The antibody in this design series covers a strongly charged patch of the target, a YcfA-like protein. One edge strand supplies most of it, with lysines alternating with small, polar or greasy residues and one acid at its near end. Beside it lie a short loop and a second strand that offers two isoleucines. A binder therefore has positive charge to answer, along with a few hydrophobic spots to cover. Everything below is computed: the structures are models, and each verdict on binding is a prediction drawn from how the modeled interface scored, not a measurement.

Target: MGSKYPVLTPEEIIKLLEKFGFEKVSQKGSHVKYKKIGNPSRIVIIPMHKEIAKGTFKSILEQASIKLDDFLAQL

Starting antibody, VH then VL: VH: QVQLQQSGPEVVKPGASVKMSCKASGYTFTSYAMHWVRQKPGQGLDWIGYINIEKNLIDYDEKFKGKATLTSDTSTSTAYMELSSLRSEDTAVYYCARAGDDDDLLGYLAYWGQGTLVTVSS VL: DIVMTQSPDSLAVSLGERVTMNCKSSQSLLHEGMEDSYLAWYQQKPGQSPKLLIYWTSTRASGVPDRFSGSGSGTDFTLTISSVQAEDVAVYYCQQYLLNPTFGGGTKLEIK

Modelled complex:
């Protein structure tokens, strides 16, 4: 389980989120918000660090309601 | 100066629809989201939804889906909200409010219209 | 789905007194990179529209008197008025903007 979370850049995660229908809605400092309108709408917050820690990546997928395997299939 | 001028009060019967306007001036209309907020008499503030005017993307709080419809007209710098199937509990003041920063479509609400009173009476 | 809870519901104070009012969120509003939180405060005087007082927890909006200050982090936030004036009679609302906005129920301030 934990070994399945690759180290990705925020730009890589954003490109993948965009394939799932997320769009940028705000930015403050090093953090950006992406939103997918739906029922319910989903909001994820991405820190724009050089690398995204595994725990942060997991949290992003939980906020987005996207399964890891489905997300990685879009690489 | 940023100004949001809302349309005048409405008195309507149950079952009717009403469309109110919010005319913006003093800024680039398409650069900021427009939010709408309800306040029932003597009560607090309920967020209704927003419109991303540049992309015409709209989101609603769940309880206003099917009740409120947000649109905009960039040629007149005017945002609109239509409320449908009005009932007495929809009697409230309805505000438009602009987001605080450009490119920050979802955030704090820096500028508010004067409100539009909608009274639904039988 | 972030619930904002304000306390007290109302309070009455004498002119010149220091007032605090509280706002709690059901989940953290922290912006980790800046150690600020996605929280704003609004003032609504009788018969008027809400007016932005404070955003990012502690940043005063333009034209807001220095007697208004915000503090807190994460889930617990405070609005303070250092010396209450007659024109401060209003309802005060907190609002989160981490997700789709939600407001607290308000704190009504009155002068004795």
């Amino acid at each position: 389980m934990g070994s399945k979370y690759p180290v990705l850049t925020p730009e890589e995660i954003i490109k993948l989120l965009e394939k799932f229908g997320f769009e940028k809605v705000s930015q403050k400092g090093s953090h950006v918000k992406y939103k997918k309108i739906g029922n319910p709408s989903r909001i994820v917050i991405i820190p724009m660090h050089k690398e995204i820690a595994k725990g942060t990546f997991k949290s992003i997928l939980e906020q987005a309601s996207i399964k890891l395997d489905d997300f990685l299939a879009q690489l | 100066q940023v100004q949001l001028q809302q349309s005048g009060p409405e008195v309507v019967k149950p079952g009717a629809s009403v469309k109110m306007s919010c005319k913006a001036s003093g800024y680039t209309f398409t650069s900021y989201a427009m939010h709408w907020v309800r306040q029932k008499p003597g009560q607090g503030l309920d967020w209704i939804g927003y419109i991303n005017i540049e992309k015409n993307l709209i989101d609603y709080d769940e309880k206003f889906k099917g009740k409120a419809t947000l649109t905009s007209d960039t040629s007149t710098s005017t945002a609109y909200m239509e409320l449908s199937s009005l009932r007495s509990e929809d009697t409230a003041v309805y505000y438009c409010a602009r987001a605080g920063d450009d490119d920050d479509l979802l955030g704090y609400l820096a500028y508010w219209g004067q409100g539009t009173l909608v009274t639904v009476s039988s | 789905d972030i619930v904002m809870t304000q306390s007290p519901d109302s309070l009455a104070v004498s002119l010149g007194e220091r007032v605090t009012m509280n706002c709690k969120s059901s989940q953290s509003l922290l912006h980790e990179g800046m150690e600020d939180s996605y929280l704003a405060w609004y003032q609504q005087k009788p018969g008027q529209s809400p007016k932005l007082l404070i955003y990012w927890t502690s940043t005063r909006a333009s034209g807001v008197p220095d007697r208004f200050s915000g503090s807190g982090s994460g889930t617990d936030f405070t609005l303070t008025i250092s010396s209450v004036q007659a024109e401060d009679v209003a309802v005060y609302y907190c609002q989160q903007y981490l997700l789709n906005p939600t407001f607290g129920g308000g704190t009504k301030l009155e002068i004795k």

Residues are numbered straight along each chain as shown, not by an antibody numbering scheme. On the target, the edge strand includes Glu23, Lys24, Val25, Ser26, Gln27, Lys28, His31, Lys33 and Lys35. The loop includes Ile37, Gly38, Asn39 and Ser41, and the second strand carries Ile43 and Ile45.

The first round paired two VL mutations, His31Gln in CDR-L1 and Tyr97Lys in CDR-L3. The predicted outcome was a loss of affinity, so the starting antibody remained the working design. Neither it nor the variant was placed confidently on the target, so there were no reliable contacts to compare. One plausible factor is charge: Tyr97Lys added a positive side chain to a binder facing a lysine-rich surface.

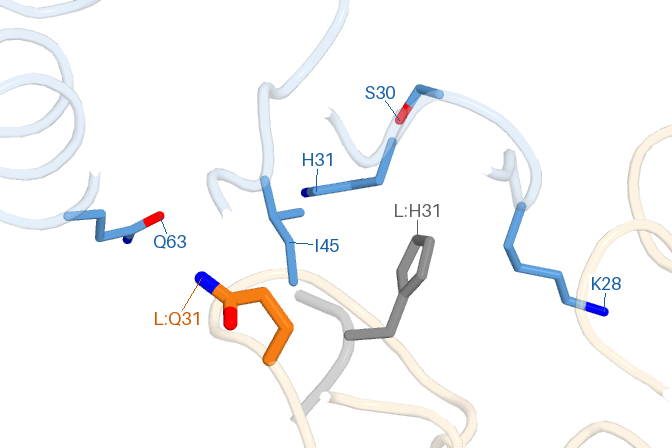
Close-up of VL His31Gln, with the old side chain in gray, the new one in orange and target residues including Lys28, His31 and Ile45 in blue. Throughout, dashed lines are the polar contacts of just the one model drawn; the description keeps to bonds found in a majority of the models.

Round two combined VH Leu106Ile, in CDR-H3, with VL Tyr97Asp, in CDR-L3. In silico, the pair should raise affinity for the target by a wide margin, and it became the working design. The model now settled on a definite pose. VH Ile106 packed against the target's Ser26, while VL Asp97 formed a salt bridge with Lys33 and a hydrogen bond to it through its own backbone. An acid facing a lysine is a natural match, and that probably helped, but the two mutations arrived together and the gain can't be assigned to either.

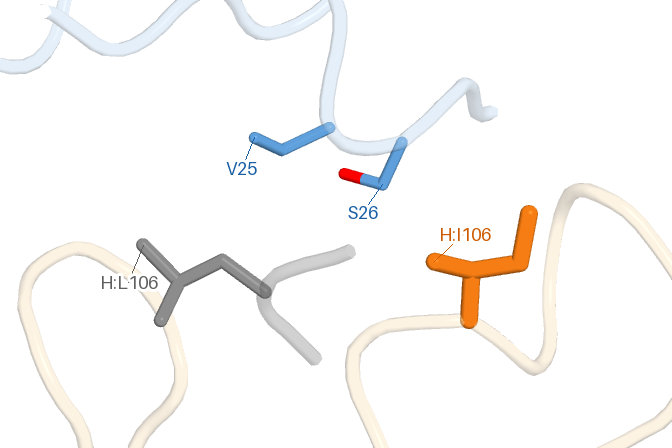
Close-up of VH Leu106Ile near the target's Val25 and Ser26, with the old binder laid onto the new pose.

Round three made a single mutation at the same CDR-H3 position, VH Ile106Trp. Set against the working design, the variant's predicted affinity came out ahead, and it was carried forward. Ile106 had packed only on Ser26; Trp106 covered both Ser26 and Val25. Elsewhere, VH Asn52 picked up a hydrogen bond to Glu23. Since nothing else was mutated, the predicted gain belongs to this change, and the likely reason is the larger aromatic surface laid over the strand.

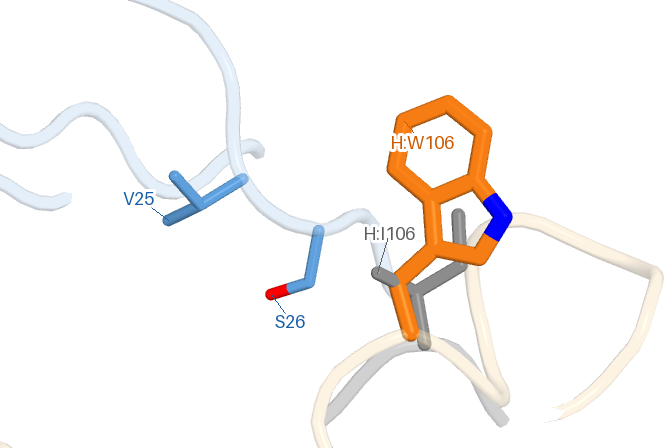
Close-up of VH Ile106Trp beside the target's Val25 and Ser26.

Round four changed two CDR-L1 residues, VL Glu32Pro and VL Met34Glu. The variant's engagement with the target was predicted to fade, and the working design stood. Position 32 made only slight contact with the target's His31 before and after. Met34 had packed on Lys28 and His31, whereas Glu34 kept only His31, and neighboring VL Asp36 lost its packing on Lys28. Weaker cover of Lys28 may explain the drop. Placing an acid nearby produced no salt bridge in the model.

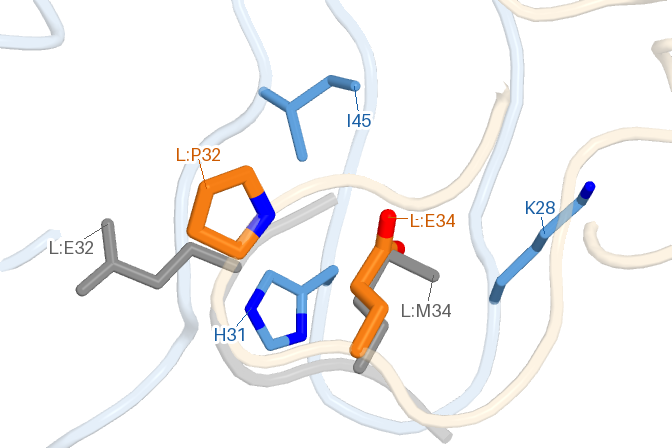
Close-up of VL Glu32Pro and Met34Glu near the target's Lys28, His31 and Ile45.

Round five tested VL Leu98Asn, in CDR-L3, on its own. The predicted outcome was a large loss of affinity, and the mutation was dropped. Leu98 had sat lightly against Lys33, Ile43 and Ile45. Asn98 gained a hydrogen bond to Lys33 through its backbone, but contacts shifted on the VH side: Tyr50 and Asp59 stopped packing on Lys35, and Lys55 lost its salt bridge with Glu23, although Tyr50 and Leu57 made new contacts with Glu23. A polar side chain is probably a poor replacement for a greasy one beside two isoleucines.

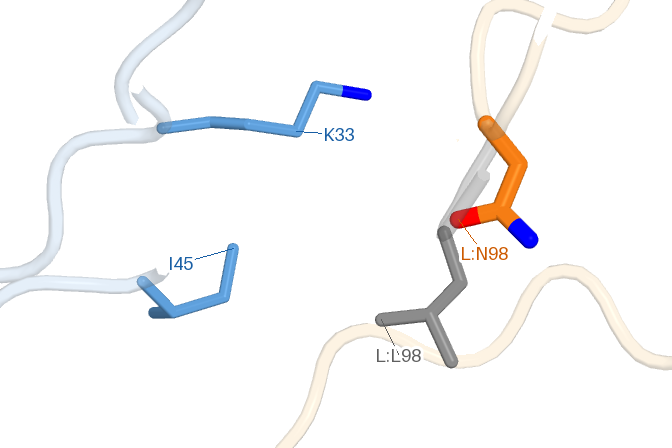
Close-up of VL Leu98Asn near the target's Lys33 and Ile45.

Round six paired VL Gly33Ser with VL Tyr38Ser, both in CDR-L1. In silico, this should lower affinity for the target severely, so the working design was kept. Gly33 had made only marginal contact with His31, but Tyr38 had packed on Lys33 and Ile45. The model could no longer place the variant with confidence. Serine is too small to replace tyrosine's broad ring, which is the likelier source of trouble, though the pairing leaves that unproven.

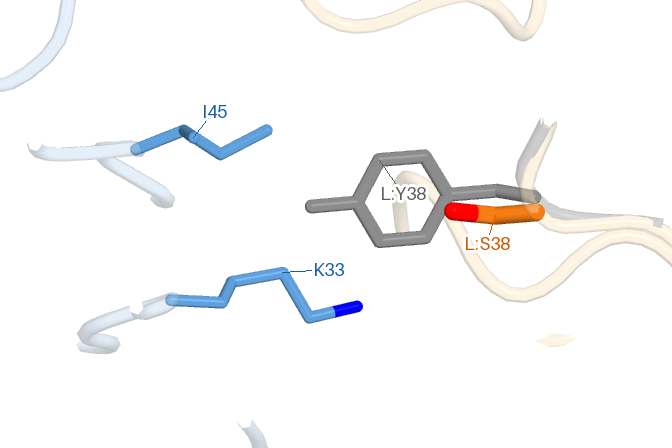
Close-up of VL Tyr38Ser near the target's Lys33 and Ile45, with the variant laid onto the earlier design's pose.

Round seven was another single mutation, VH Asn52Gly, in CDR-H2. The variant's predicted affinity came out far behind that of the working design, which stayed in place. Asn52 had hydrogen-bonded to Glu23; Gly52 made no lasting contact with the target. The model also lost the salt bridge between VH Asp103 and Lys24, while VH Asp104 gained one with Lys28. Glycine has no side chain with which to reach Glu23, and the new contacts apparently did not compensate.

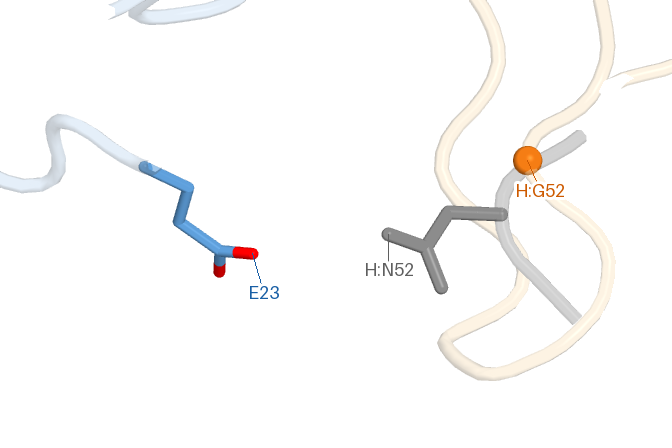
Close-up of VH Asn52Gly near the target's Glu23.

Round eight joined VH Tyr50Asn, in CDR-H2, with VL Asp97Lys, in CDR-L3. The variant's engagement with the target was predicted to fade sharply, and neither mutation was kept. Tyr50 had packed on Lys35, and Asp97 had held Lys33 by a salt bridge and a backbone hydrogen bond. No confident placement survived the double change. Swapping an acid for a lysine opposite Lys33 turns attraction into repulsion, a likely contributor, although losing the tyrosine may have mattered too.

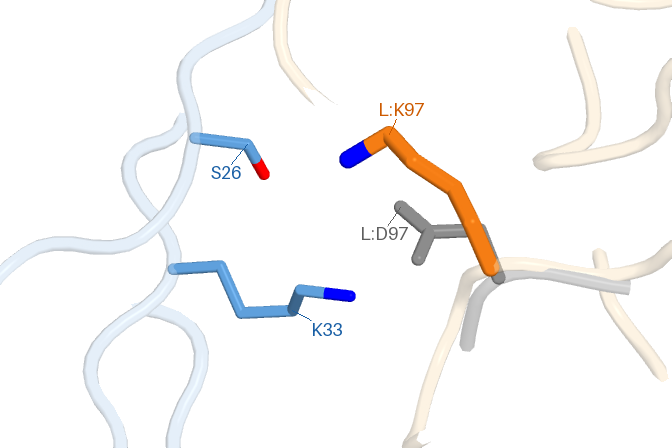
Close-up of VL Asp97Lys near the target's Ser26 and Lys33, with the variant laid onto the earlier design's pose.

Round nine replaced two VH acids: Asp59Met in CDR-H2 and Asp103Thr in CDR-H3. The predicted outcome was a loss of affinity, leaving the working design unchanged. Asp59 had packed on Lys35 and Ile37, with a salt bridge to Lys35 and a hydrogen bond to Ser41. Met59 still packed on all three residues but lost the polar links. Asp103 had packed on Lys24 and Gln27 and formed a salt bridge with Lys24; Thr103 kept only the backbone-to-backbone hydrogen bond with Gln27. VH Lys65 also lost a hydrogen bond to Asn39. Giving up two acid-lysine pairs is a reasonable explanation.

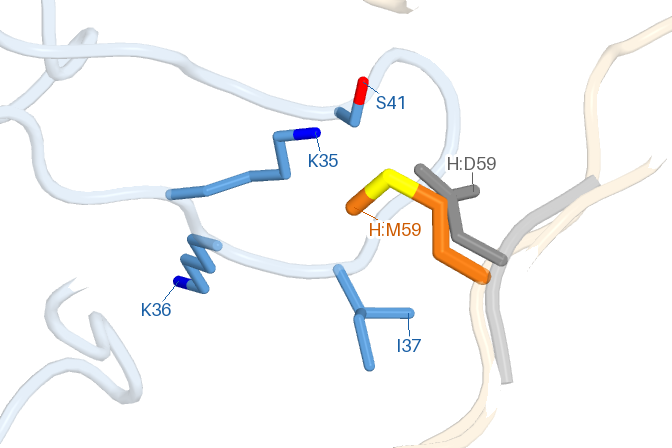
Close-up of VH Asp59Met near the target's Lys35, Ile37 and Ser41.

Round ten made one mutation, VL Gly33Tyr, in CDR-L1. In silico, it should lower affinity for the target, and the working design held. This is surprising on contacts alone. Gly33 had scarcely met His31, while Tyr33 packed on Ile45, Pro47 and Thr56, hydrogen-bonded through its side chain to Gln63 and to the backbone of Ile45, and used its own backbone to bond with His31. The only recorded loss was VL Asp36's packing on Lys28. The contacts do not explain the result, a reminder that more of them need not mean a better predicted binder.

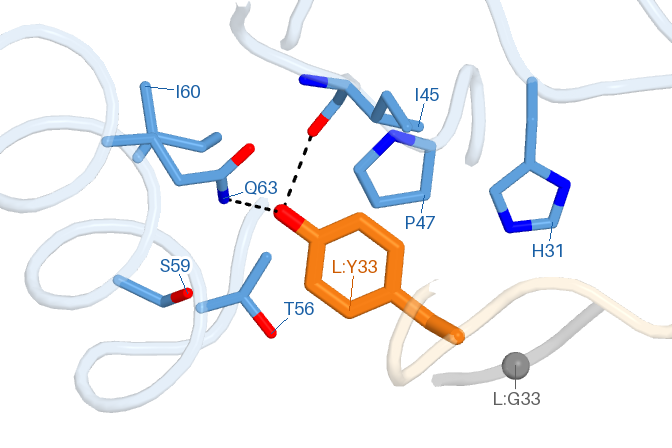
Close-up of VL Gly33Tyr near the target's His31, Ile45, Pro47 and Gln63.

Round eleven coupled VH Asn52Ile, in CDR-H2, with VL Glu32Tyr, in CDR-L1. The variant's predicted affinity came out far behind, so the working design carried on. Asn52 had hydrogen-bonded to Glu23, whereas Glu32 had made only glancing contact with His31. The variant had no confident pose from which to read new contacts. Isoleucine's side chain cannot hydrogen-bond to Glu23, which may have hurt, but the tyrosine's share is unknown.

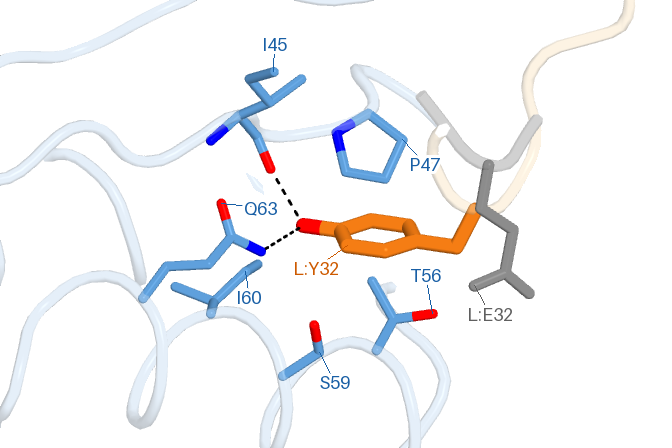
Close-up of VL Glu32Tyr near the target's Ile45, Pro47 and Gln63.

Round twelve brought VH Leu57Glu, in CDR-H2, and VL Leu99Trp, in CDR-L3. The variant's engagement with the target was predicted to fade, and both mutations were set aside. Leu57 had lightly touched Glu23 and Ile37; Glu57 put a second negative charge close to Glu23. Position 99 packed on Ile43 with either side chain, and VH Asp59 lost its packing on Lys35. Repulsion between the two glutamates is the most straightforward suspect.

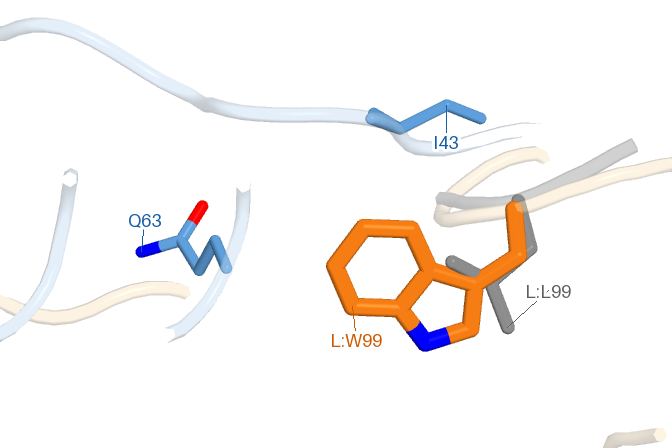
Close-up of VL Leu99Trp near the target's Ile43 and Gln63.

Round thirteen tried VH Asp103Glu, in CDR-H3, with VL His31Glu, in CDR-L1. The predicted outcome was essentially no change in affinity, and the working design was retained. Glu103 kept the salt bridge with Lys24 and the backbone pairing with Gln27, but lost the packing on both. Glu31 packed on Ile45 as His31 had, while VL Asp36 lost its packing on Lys28. Keeping the negative charge opposite Lys24 probably helped the variant hold level.

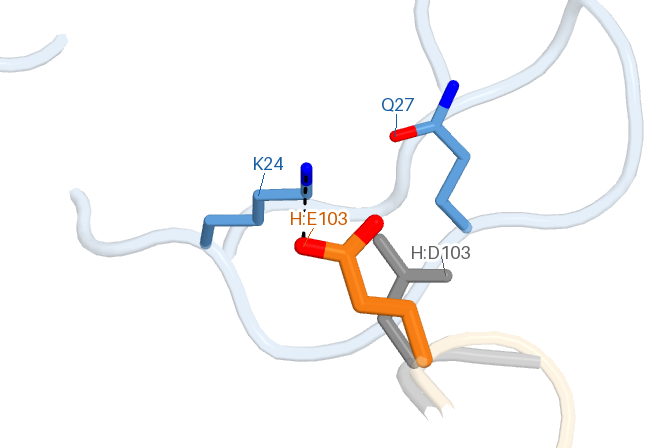
Close-up of VH Asp103Glu near the target's Lys24 and Gln27.

Round fourteen combined VH Ala33Phe, in CDR-H1, with VL Leu99Gln, in CDR-L3. In silico, the pair should raise affinity for the target, and it became the new working design. Ala33 had made no lasting contact, while Phe33 packed on Val25. Gln99 stayed packed on Ile43, as Leu99 had been, and VL Tyr38 gave up its packing on Lys33. The added aromatic contact with Val25 is the clearest candidate for the gain, but the glutamine's part was not separated from it.

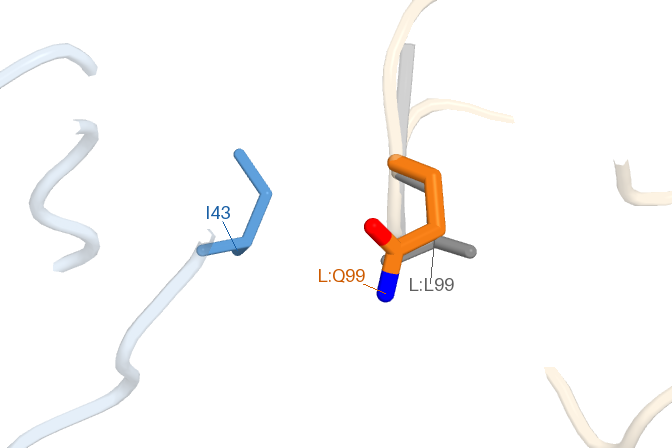
Close-up of VL Leu99Gln near the target's Ile43.

Round fifteen paired VL Gly33Lys, in CDR-L1, with VL Asn100Glu, in CDR-L3. The variant's predicted affinity came out behind, and the working design was kept. Lys33 made no lasting contact with the target. Asn100 had hydrogen-bonded to Lys35; Glu100 packed on that lysine and formed a salt bridge with it. In exchange, VH Tyr50 lost its hydrogen bond to Lys35 and VH Asp59 its packing there. The new salt bridge may simply have displaced partners that were already serving the same lysine.

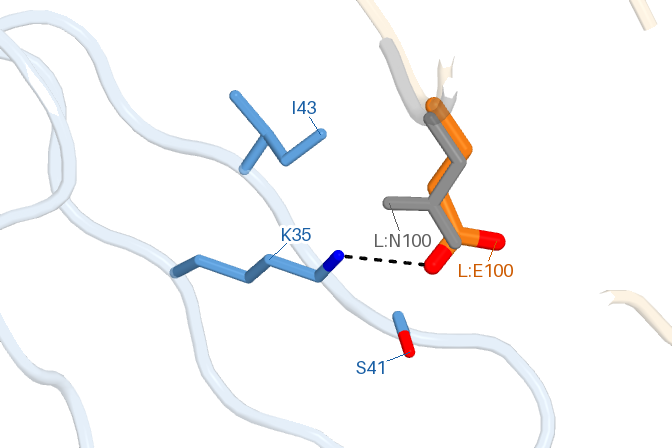
Close-up of VL Asn100Glu near the target's Lys35, Ser41 and Ile43.

Round sixteen paired VH Asp59Tyr, in CDR-H2, with VL Leu98Asp, in CDR-L3. The variant's engagement with the target was predicted to fade drastically, and the working design remained. Asp59 had bridged Lys35, packed on Ile37 and hydrogen-bonded to Ser41, while Leu98 had rested lightly near Lys33, Ile43 and Ile45. The variant was not confidently placed. Losing the acid opposite Lys35 and putting a charge near the isoleucines could each have contributed.

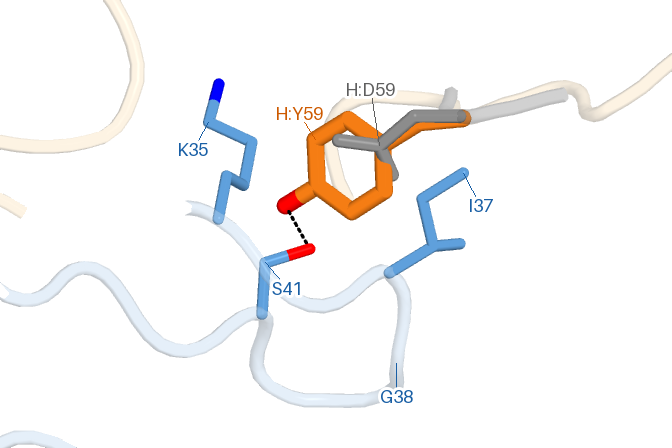
Close-up of VH Asp59Tyr near the target's Lys35, Ile37 and Ser41.

The best design overall was therefore the one from round fourteen, predicted to bind far better than the starting antibody. It differs by VH Ala33Phe and Leu106Trp, and by VL Tyr97Asp and Leu99Gln.

Final antibody, VH then VL: VH: QVQLQQSGPEVVKPGASVKMSCKASGYTFTSYFMHWVRQKPGQGLDWIGYINIEKNLIDYDEKFKGKATLTSDTSTSTAYMELSSLRSEDTAVYYCARAGDDDDLWGYLAYWGQGTLVTVSS VL: DIVMTQSPDSLAVSLGERVTMNCKSSQSLLHEGMEDSYLAWYQQKPGQSPKLLIYWTSTRASGVPDRFSGSGSGTDFTLTISSVQAEDVAVYYCQQDLQNPTFGGGTKLEIK

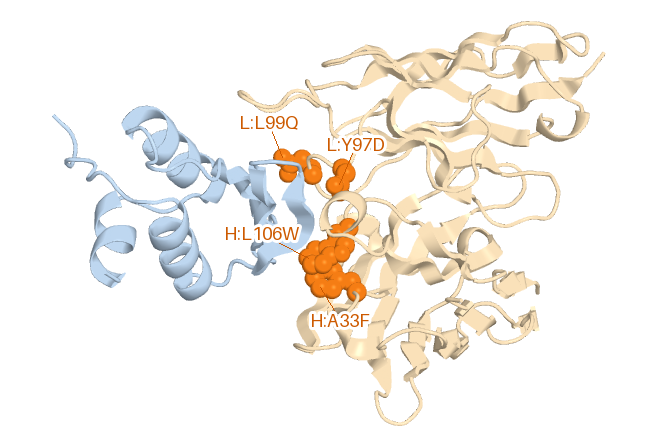
The whole final complex, with the target in pale blue, the binder in pale orange and the side chains that differ from the start shown as orange spheres.

What the predictions favor on this target is acids set against its lysines, with aromatic cover between them. In VH, Asp103 answers Lys24 and Asp59 answers Lys35; in VL, Asp97 answers Lys33 and Asp36 answers Lys28. Glutamate seems tolerable at VH 103, but no replacement tried at VH 59 held up, always alongside a second mutation. Lysine at VL 97 fared poorly both times, again in company.

Glu23 calls for the opposite treatment. VH Asn52 hydrogen-bonds to it and VH Lys55 pairs with its charge. Losing Asn52 was costly on its own, and an added acid at VH 57 looks unwise.

For the greasier spots, a large aromatic at VH 106 is the best-supported choice, covering Val25 and Ser26, and Phe33 in VH probably adds to it. VL Tyr38 packs on Ile45, and VL Leu98 is best left hydrophobic. VL 99 can pack on Ile43 in several forms. VL Gly33 is best left alone: serine, lysine and tyrosine all accompanied predicted losses, and tyrosine did so by itself despite its many new contacts.